The starting design is a 122-residue nanobody (VHH) that has no reliably predicted way of sitting on its target, a copper(I)-binding protein from Cocleimonas. All structures and all gains or losses in binding described here are computed, and none has been measured.

Target sequence, possibly one domain of the protein: MNKNTRMIDAIKRLFWLFVFVSCTVNVMADNSSTISTQQLRVILPPPVATSAAAYGVIENTGNVQDTLINISSDAGMIMLHKSEIIDGMAKMNHVEDYVFEPGAQLILKPMSYHLMFMNINHDVIKQDGEVLVTLEFEKAGKLKINVPVSAE

Starting binder: QVQLVESGGGSVQPGESLRLSCQASGRDSSLDMYAWYRQAPGKQRELVARIMMKGRKVYGDSAWGRFTISRDNTRNTVYLQMTSLNVEDTAVYYCNGINFGAGFDPNFGQYWGRGTQVTVSS

Predicted structure:
């Protein structure tokens, strides 16, 4: 047997060990929920308004189901609502305990799911301002987010 | 139109207990949410406790571990059991209720009681 045959066999064995190790290198699964938000914004209300809406996306990027169980803010009373048209009539319903499956998104948009502020504080919800919103999840706990006020 | 009437306020000594009640009456008085708020002199109104139709409860920081909210949907009544009262609990306590099915005006279907005084003093 010549030196080249042994070297080729050694390379093949190193390659299989590398492939085998690469296949066995595993990121430990995160056994918790991870909540992310995208493009959250509070729509600037007219000066006389007593309510405001917020839109954006909330996502469970983790591998465990979680539930949104409360929302609070320094800008007023805030709740998750769903608007829909039933028999030609607009209807707005409070959504109690929204379940996020792993990878699920909640899209907050007009005439659909949205965050509704009531009894608003116009000293907080103002042009170029930020609103502190606390999302409380059953497993992830309290997540504090600075949400910009937008015209749109 | 819903009316909320609080009862059960009064004067107590530190360490004592009180039970507040609030009854909703009128058309559409099966409310989706009840809450208790309080306002001490010179302070802003703050959430004490909230209870949803399905029974999920949320407590404000001042109430944690000492107060219990409950509701009786057959009587359209919400309760606040307060224990281990201290002088900082002295406030007017307000019943709040919301019917979220009001449609296009998010403040339509929100109701407030006139409040009941709780005074804690030795």
């Amino acid at each position: 047997m010549n030196k080249n045959t042994r070297m080729i066999d050694a390379i093949k064995r190193l390659f299989w060990l590398f492939v085998f190790v690469s296949c066995t290198v595993n990121v430990m699964a995160d056994n918790s929920s991870t909540i992310s938000t995208q493009q959250l914004r509070v729509i600037l209300p007219p000066p006389v308004a007593t309510s405001a809406a917020a839109y954006g996306v909330i996502e469970n990027t983790g591998n465990v189901q979680d539930t949104l169980i409360n929302i609070s803010s320094d800008a007023g009373m805030i709740m998750l609502h769903k608007s829909e048209i039933i028999d030609g009539m607009a209807k707005m319903n409070h959504v109690e305990d929204y379940v996020f499956e792993p990878g699920a998104q909640l899209i907050l948009k007009p005439m659909s799911y949205h965050l509704m502020f009531m009894n608003i504080n116009h000293d907080v919800i103002k042009q170029d301002g930020e609103v502190l919103v606390t999302l409380e999840f059953e497993k992830a706990g309290k997540l504090k987010i600075n949400v910009p006020v937008s015209a749109e | 139109q819903v009316q909320l009437v609080e009862s059960g306020g009064g004067s107590v000594q530190p360490g004592e207990s009180l039970r507040l009640s609030c009854q909703a009456s009128g058309r559409d008085s099966s409310l989706d949410m009840y809450a208790w708020y309080r306002q001490a002199p010179g302070k802003q109104r703050e959430l004490v406790a909230r209870i949803m139709m399905k029974g999920r409860k949320v407590y404000g920081d001042s109430a944690w571990g000492r107060f219990t909210i409950s509701r009786d949907n057959t009587r359209n009544t919400v309760y606040l059991q307060m224990t281990s009262l201290n002088v900082e609990d002295t406030a007017v306590y307000y019943c709040n209720g919301i019917n979220f099915g009001a449609g296009f005006d998010p403040n339509f279907g929100q109701y407030w009681g006139r409040g009941t005084q709780v005074t804690v003093s030795s």

Residues are numbered sequentially along each chain, with no antibody numbering scheme. Each mutant is made from, and compared with, the parent sequence, meaning the best design so far.

What does P106F/N107G do in the binder's CDR3, where neither old residue can be assigned a target contact?

Result: Predicted affinity decreases. The mutant also lacks a dependable position on the target, so contacts offer no explanation. Removing a proline and adding a glycine may loosen the loop.

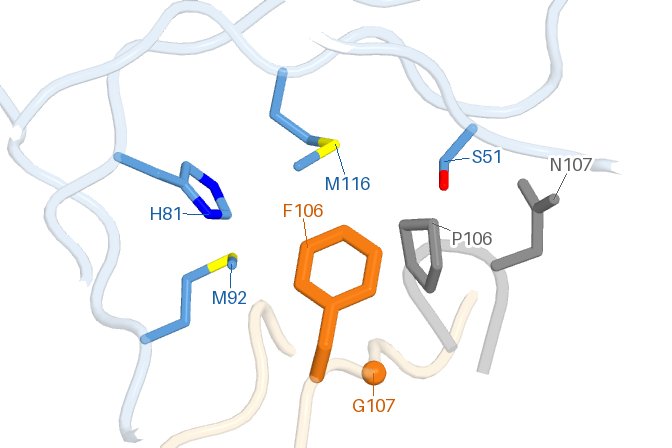
P106F/N107G near target S51, H81, M92 and M116, with the old binder laid onto the new pose, old side chains in gray, new ones in orange and target residues in blue. In every panel, a dashed line is a polar contact in that particular model; the discussion ignores those that don't recur across predictions.

How does G55E/F100Y fare, adding an acid to CDR2 and a hydroxyl to a CDR3 ring, at positions with no established partners?

Result: The pair is disfavored by the calculation. Placement remains uncertain, and neither swap can be singled out.

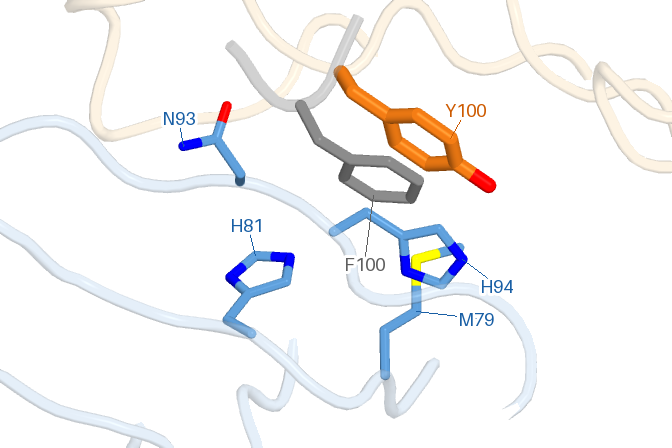
F100Y with target M79, H81, N93 and H94.

What about K54P/F100L, which replaces a CDR2 lysine and the same ring, both without defined contacts?

Result: The predicted effect is negative. There is again no trustworthy interface to interpret, and the starting design remains the parent sequence.

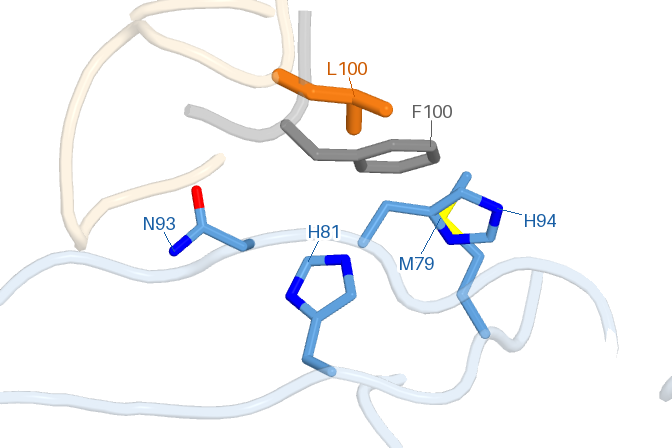
F100L with target M79, H81, N93 and H94.

What happens with M33L, at a CDR1 methionine that has no known partner?

Result: Predicted affinity increases greatly, and M33L is carried forward. The binder now takes a defined position, with its L33 against target M77. Leucine is hydrophobic like methionine but shorter and less flexible, which may let it settle more readily on this nonpolar part of a target strand.

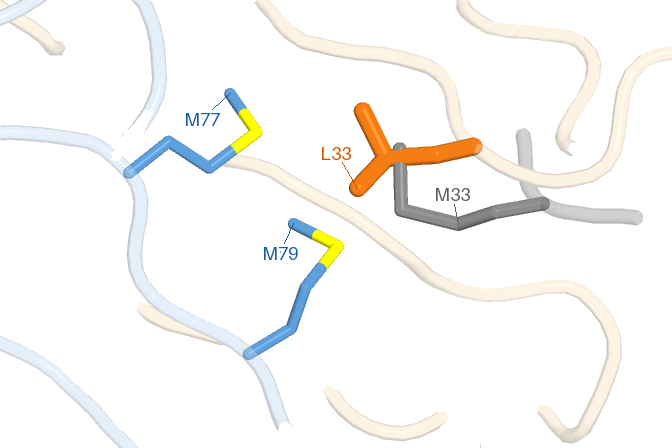
M33L beside target M77 and M79.

How does L33I compare, exchanging the leucine that rests on target M77 for its isomer?

Result: It is predicted to impair binding severely. Binder I33 lies against target M79 instead, and the binder shifts. Its M53 gains contacts with target E96 and its V58 meets target N70, but its Y37 loses target M77 and N119, and its Q44 loses a hydrogen bond to target D123. Isoleucine branches closer to the backbone, so shape probably matters here as well as hydrophobicity.

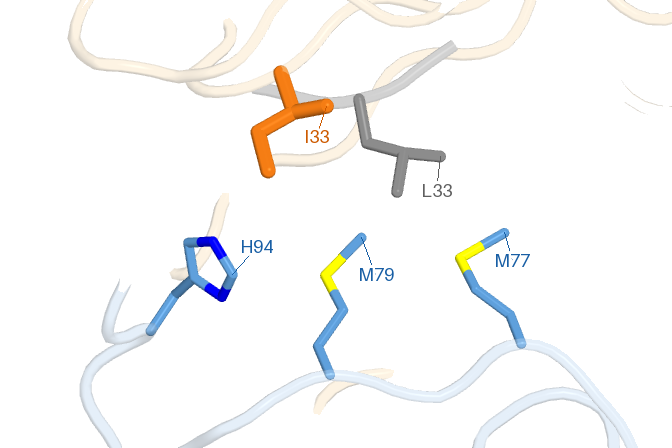
L33I with target M77, M79 and H94.

What follows from P106D/F108Y in CDR3, where the proline grazes target S51, M116 and M118 and the phenylalanine has no lasting contact?

Result: The calculation strongly disfavors the mutant, which can no longer be placed with confidence. The sparse old contacts do not explain so large an effect.

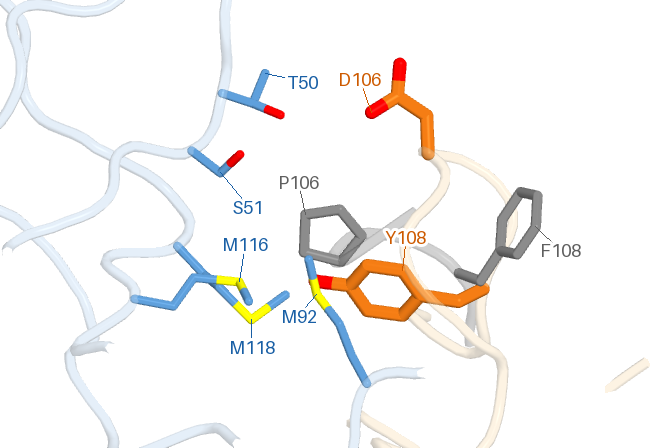
P106D/F108Y laid onto the earlier design's pose, near target T50, S51, M92, M116 and M118.

And K54R/F108Y? Binder K54 lies against target E96, hydrogen-bonds to it through the backbone and forms a salt bridge with target D97, while binder F108 has no steady partner.

Result: Predicted affinity decreases sharply, and the defined binding position is lost. Arginine keeps the positive charge and tyrosine keeps the ring, so there is no obvious chemical cause.

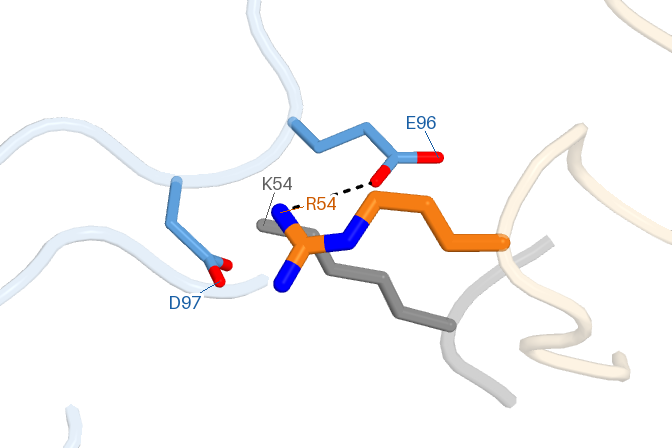
K54R beside target E96 and D97.

What does M53K/P106D do, placing charges where the CDR2 methionine brushes target E96 and the proline brushes target S51, M116 and M118?

Result: It is predicted to destabilize the complex greatly. Lysine might seem suited to a nearby glutamate, but no reliable arrangement emerges, and the effects of the two swaps cannot be separated.

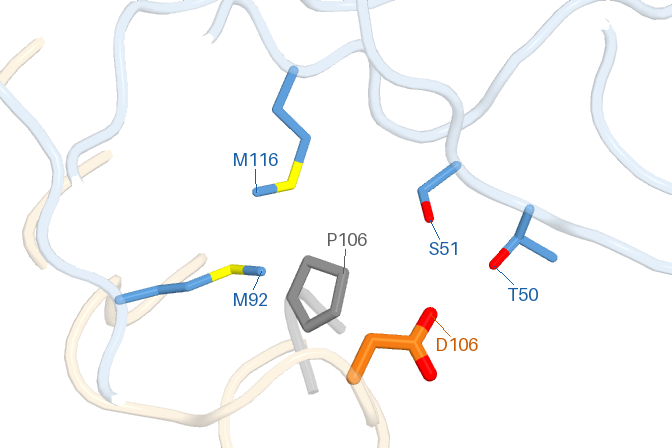
P106D laid onto the earlier design's pose, near target T50, S51, M92 and M116.

How does F100D/G103D fare? Binder F100 nestles against target M79, H81 and H94, and binder G103 lightly touches target K91 and M92.

Result: The predicted effect is strongly negative, leaving the binder's placement uncertain. A small, charged aspartate is probably a poor substitute for a ring lying among methionine and histidines, though G103D may contribute too.

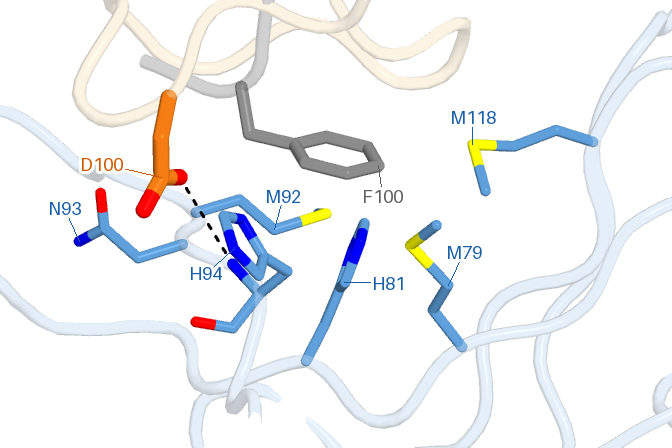
F100D among target M79, H81, M92, N93, H94 and M118.

What about R50I/G101Y? The CDR2 arginine hydrogen-bonds to target N70 and the backbone of target I71, and the CDR3 glycine just reaches target N93.

Result: Predicted affinity decreases steeply, with no dependable model of the complex. Isoleucine's side chain cannot make arginine's hydrogen bonds, and tyrosine needs far more room than glycine. Either could be responsible.

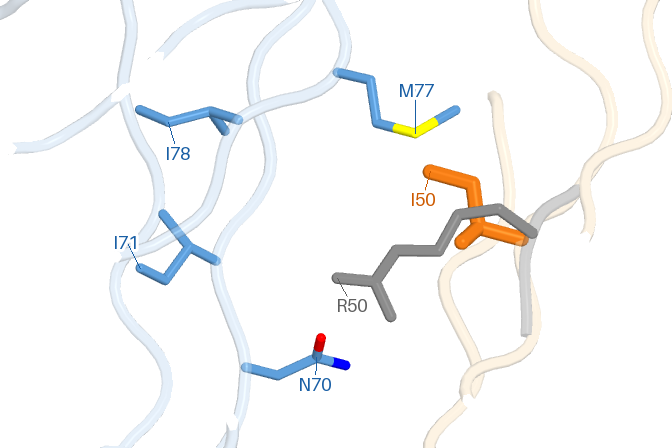
R50I laid onto the earlier design's pose, near target N70, I71, M77 and I78.

What comes of M52T/F108Y, given that the CDR2 methionine leans on target E96 and the phenylalanine has no persistent contact?

Result: The pair is predicted to improve binding and joins M33L in the parent sequence. Binder T52 still touches target E96 and adds a hydrogen bond to it, while binder Y108 finds no steady partner. A hydroxyl plausibly suits a carboxylate better than methionine does, although no mutant tests M52T alone.

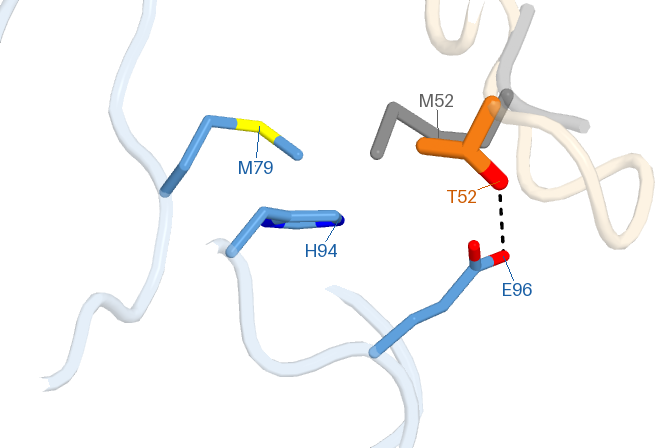
M52T with target M79, H94 and E96.

How does P106Q alone compare, now that the proline rests against target M116?

Result: It is disfavored by the calculation. Binder Q106 makes a backbone hydrogen bond to target S51 and touches target A52, and binder R50, R56 and Y108 gain contacts. However, binder R50 loses its bond to target I71, and binder K54 loses its bond to target E96 and its salt bridge with target D97. These CDR2 losses may outweigh the gains.

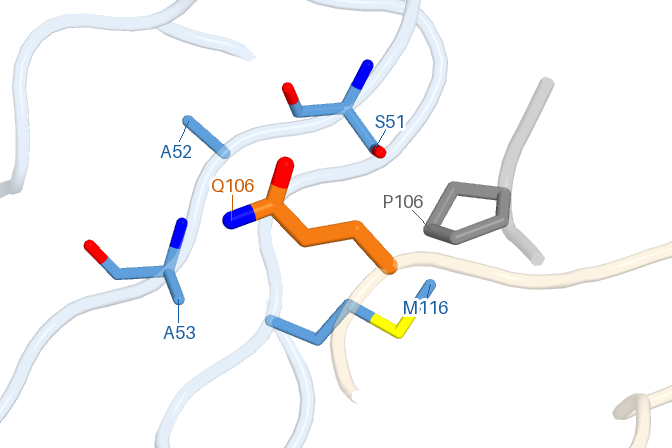
P106Q, with the old binder laid onto the new pose, near target S51, A52, A53 and M116.

What does A35Q do to a CDR1 position whose alanine only skims target M77?

Result: The swap is predicted to destabilize the complex markedly. Glutamine makes no more contact with target M77 than alanine does, while binder L33 and Y37 both lose their packing there and Y37 loses its hydrogen bond to target N119. The longer, polar side chain probably keeps its neighbors from seating.

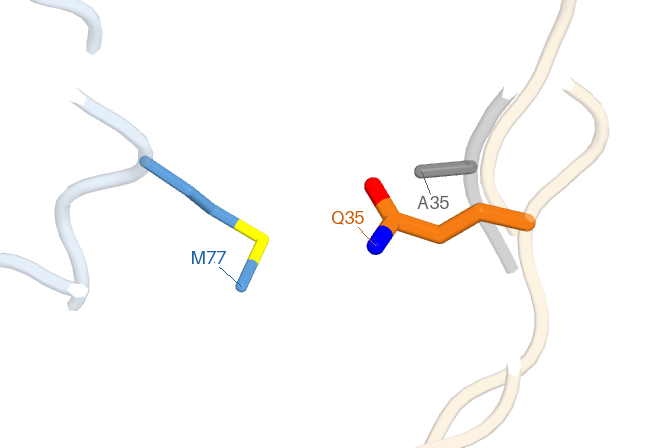
A35Q beside target M77.

What happens with L33K/F100T, when the leucine covers target M77 and M79 and the phenylalanine meets target M79, H81 and H94?

Result: Predicted affinity decreases greatly, and the binder has no clear placement. Both swaps put polar groups where hydrophobic side chains meet the target's methionines, a likely reason, though their shares are unknown.

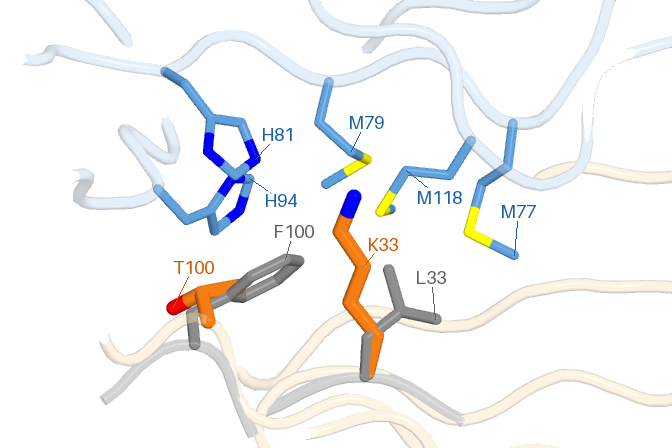
L33K/F100T laid onto the earlier design's pose, near target M77, M79, H81, H94 and M118.

What about V58I, adding one carbon to the CDR2 valine that sits against target S72?

Result: It is predicted to impair binding. Binder I58 meets target I69 and N70 instead, and the binder moves. CDR2 gains contacts with target E96 and D97, but binder L33 and Y37 come off target M77, and Y37 loses its bond to target N119. As with L33I, gains in CDR2 seem to come at the expense of the contacts around target M77.

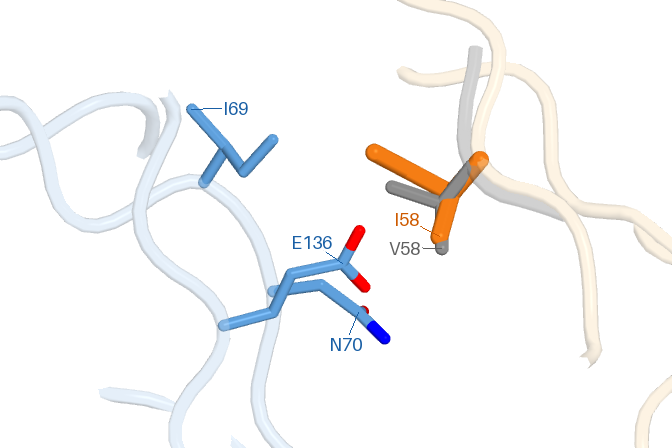
V58I, with the old binder laid onto the new pose, near target I69, N70 and E136.

How does K57N/Q110N fare? The CDR2 lysine hydrogen-bonds through its backbone to target N70, and the CDR3 glutamine hydrogen-bonds to target N119.

Result: The predicted effect is positive, and both swaps are kept. The asparagines preserve both bonds, and binder M53 gains a backbone hydrogen bond to target E96. Binder Y37, P106 and N107 lose contacts with target M77, M116 and T50, respectively. Shorter side chains may let the binder settle differently, but the contacts do not clearly explain the gain.

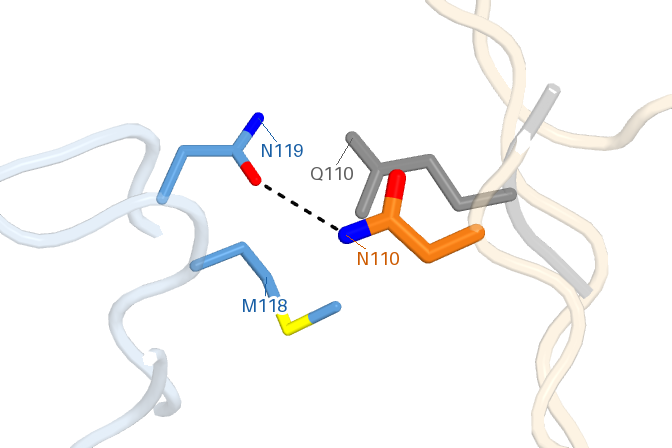
Q110N beside target M118 and N119.

What does I98P/P106D do in CDR3, where the isoleucine lies on target M77 and M118 and the proline now has no steady partner?

Result: Predicted affinity is essentially unchanged, and the parent sequence stays. Binder P98 touches the same two methionines, probably because its ring is also nonpolar. Binder D106 has no lasting contact, and binder M53 loses its bond to target E96. P106D is therefore tolerated in this setting, despite its presence in two strongly disfavored mutants.

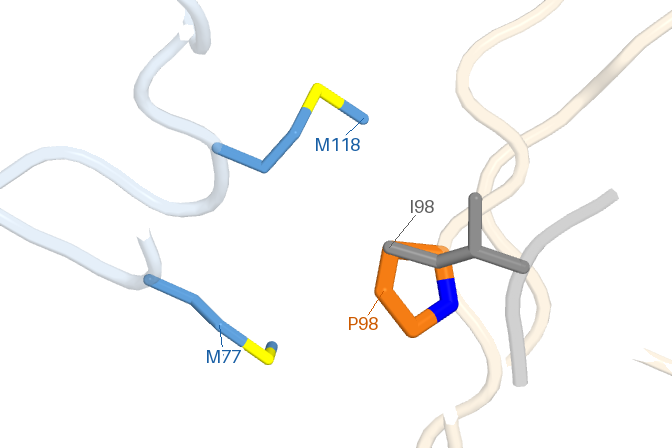
I98P beside target M77 and M118.

What follows from M53K/K54R? Both old residues hydrogen-bond through their backbones to target E96, and the lysine also leans on that glutamate and pairs with target D97.

Result: The calculation has no clear preference, so the swaps are not adopted. All these contacts persist, as might be expected when the bonds use the backbone and arginine retains the charge. Each swap appears in a strongly disfavored pair earlier, which suggests that accompanying swaps and the parent sequence matter.

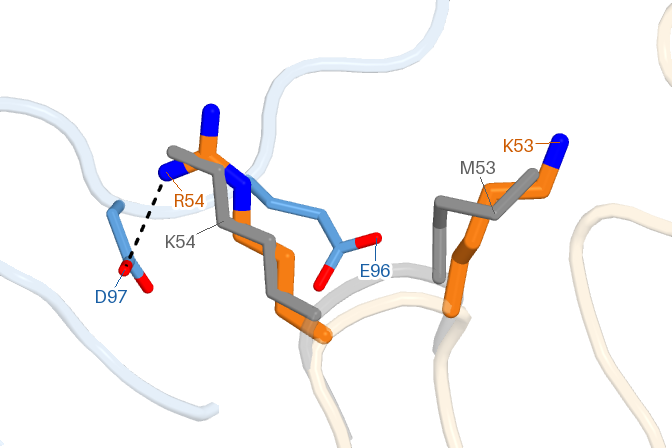
M53K/K54R beside target E96 and D97.

The best design overall is M33L/M52T/K57N/F108Y/Q110N, with a confidently modelled interface and far higher predicted affinity than the start.

Final binder: QVQLVESGGGSVQPGESLRLSCQASGRDSSLDLYAWYRQAPGKQRELVARITMKGRNVYGDSAWGRFTISRDNTRNTVYLQMTSLNVEDTAVYYCNGINFGAGFDPNYGNYWGRGTQVTVSS

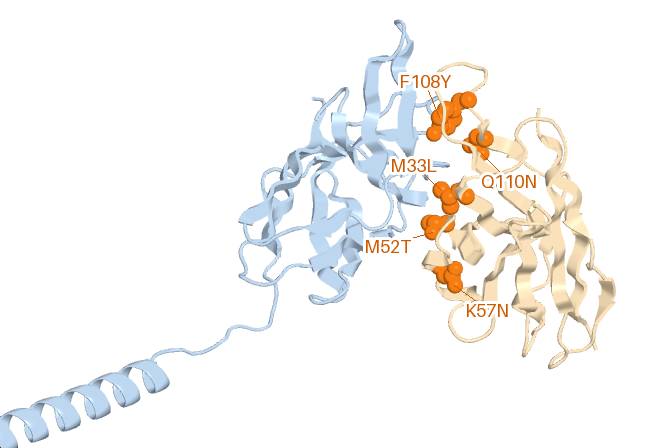
The whole final complex, with the target in pale blue, the binder in pale orange and side chains that differ from the start as orange spheres.

What does this target want from a binder?

The predictions favor well-fitted nonpolar side chains over its methionine-rich strands. Binder L33 covers target M77 and M79, and this is the clearest preference, since leucine far outperforms both methionine and isoleucine. A small binder A35 fits against target M77, binder I98 spans target M77 and M118, where proline also appears tolerated, and binder Y108 meets target M118. The aromatic binder F100 lies against target H81 and H94. Every mutant replacing it is disfavored, though each carries a second swap.

Around that patch, the predictions favor polar partners. The target's acidic E96 and D97 take a hydroxyl from binder T52, backbone hydrogen bonds from binder positions 53 and 54, and positive charges from binder K54 and R56. Along the target strand from I69 to S72, binder R50 and the backbone of binder N57 supply hydrogen bonds, and valine is preferred to isoleucine at binder position 58. Target N119 hydrogen-bonds with binder Y37, N96 and N110 and rests against binder W112, while target D123 bonds with binder Q44.

The calculations argue against charged or small polar residues at binder positions 33 and 100, a long polar side chain at 35, and probably the loss of arginine at 50. They also disfavor the swaps that win new contacts while pulling binder position 33 off target M77 or binder K54 away from the target's acidic loop.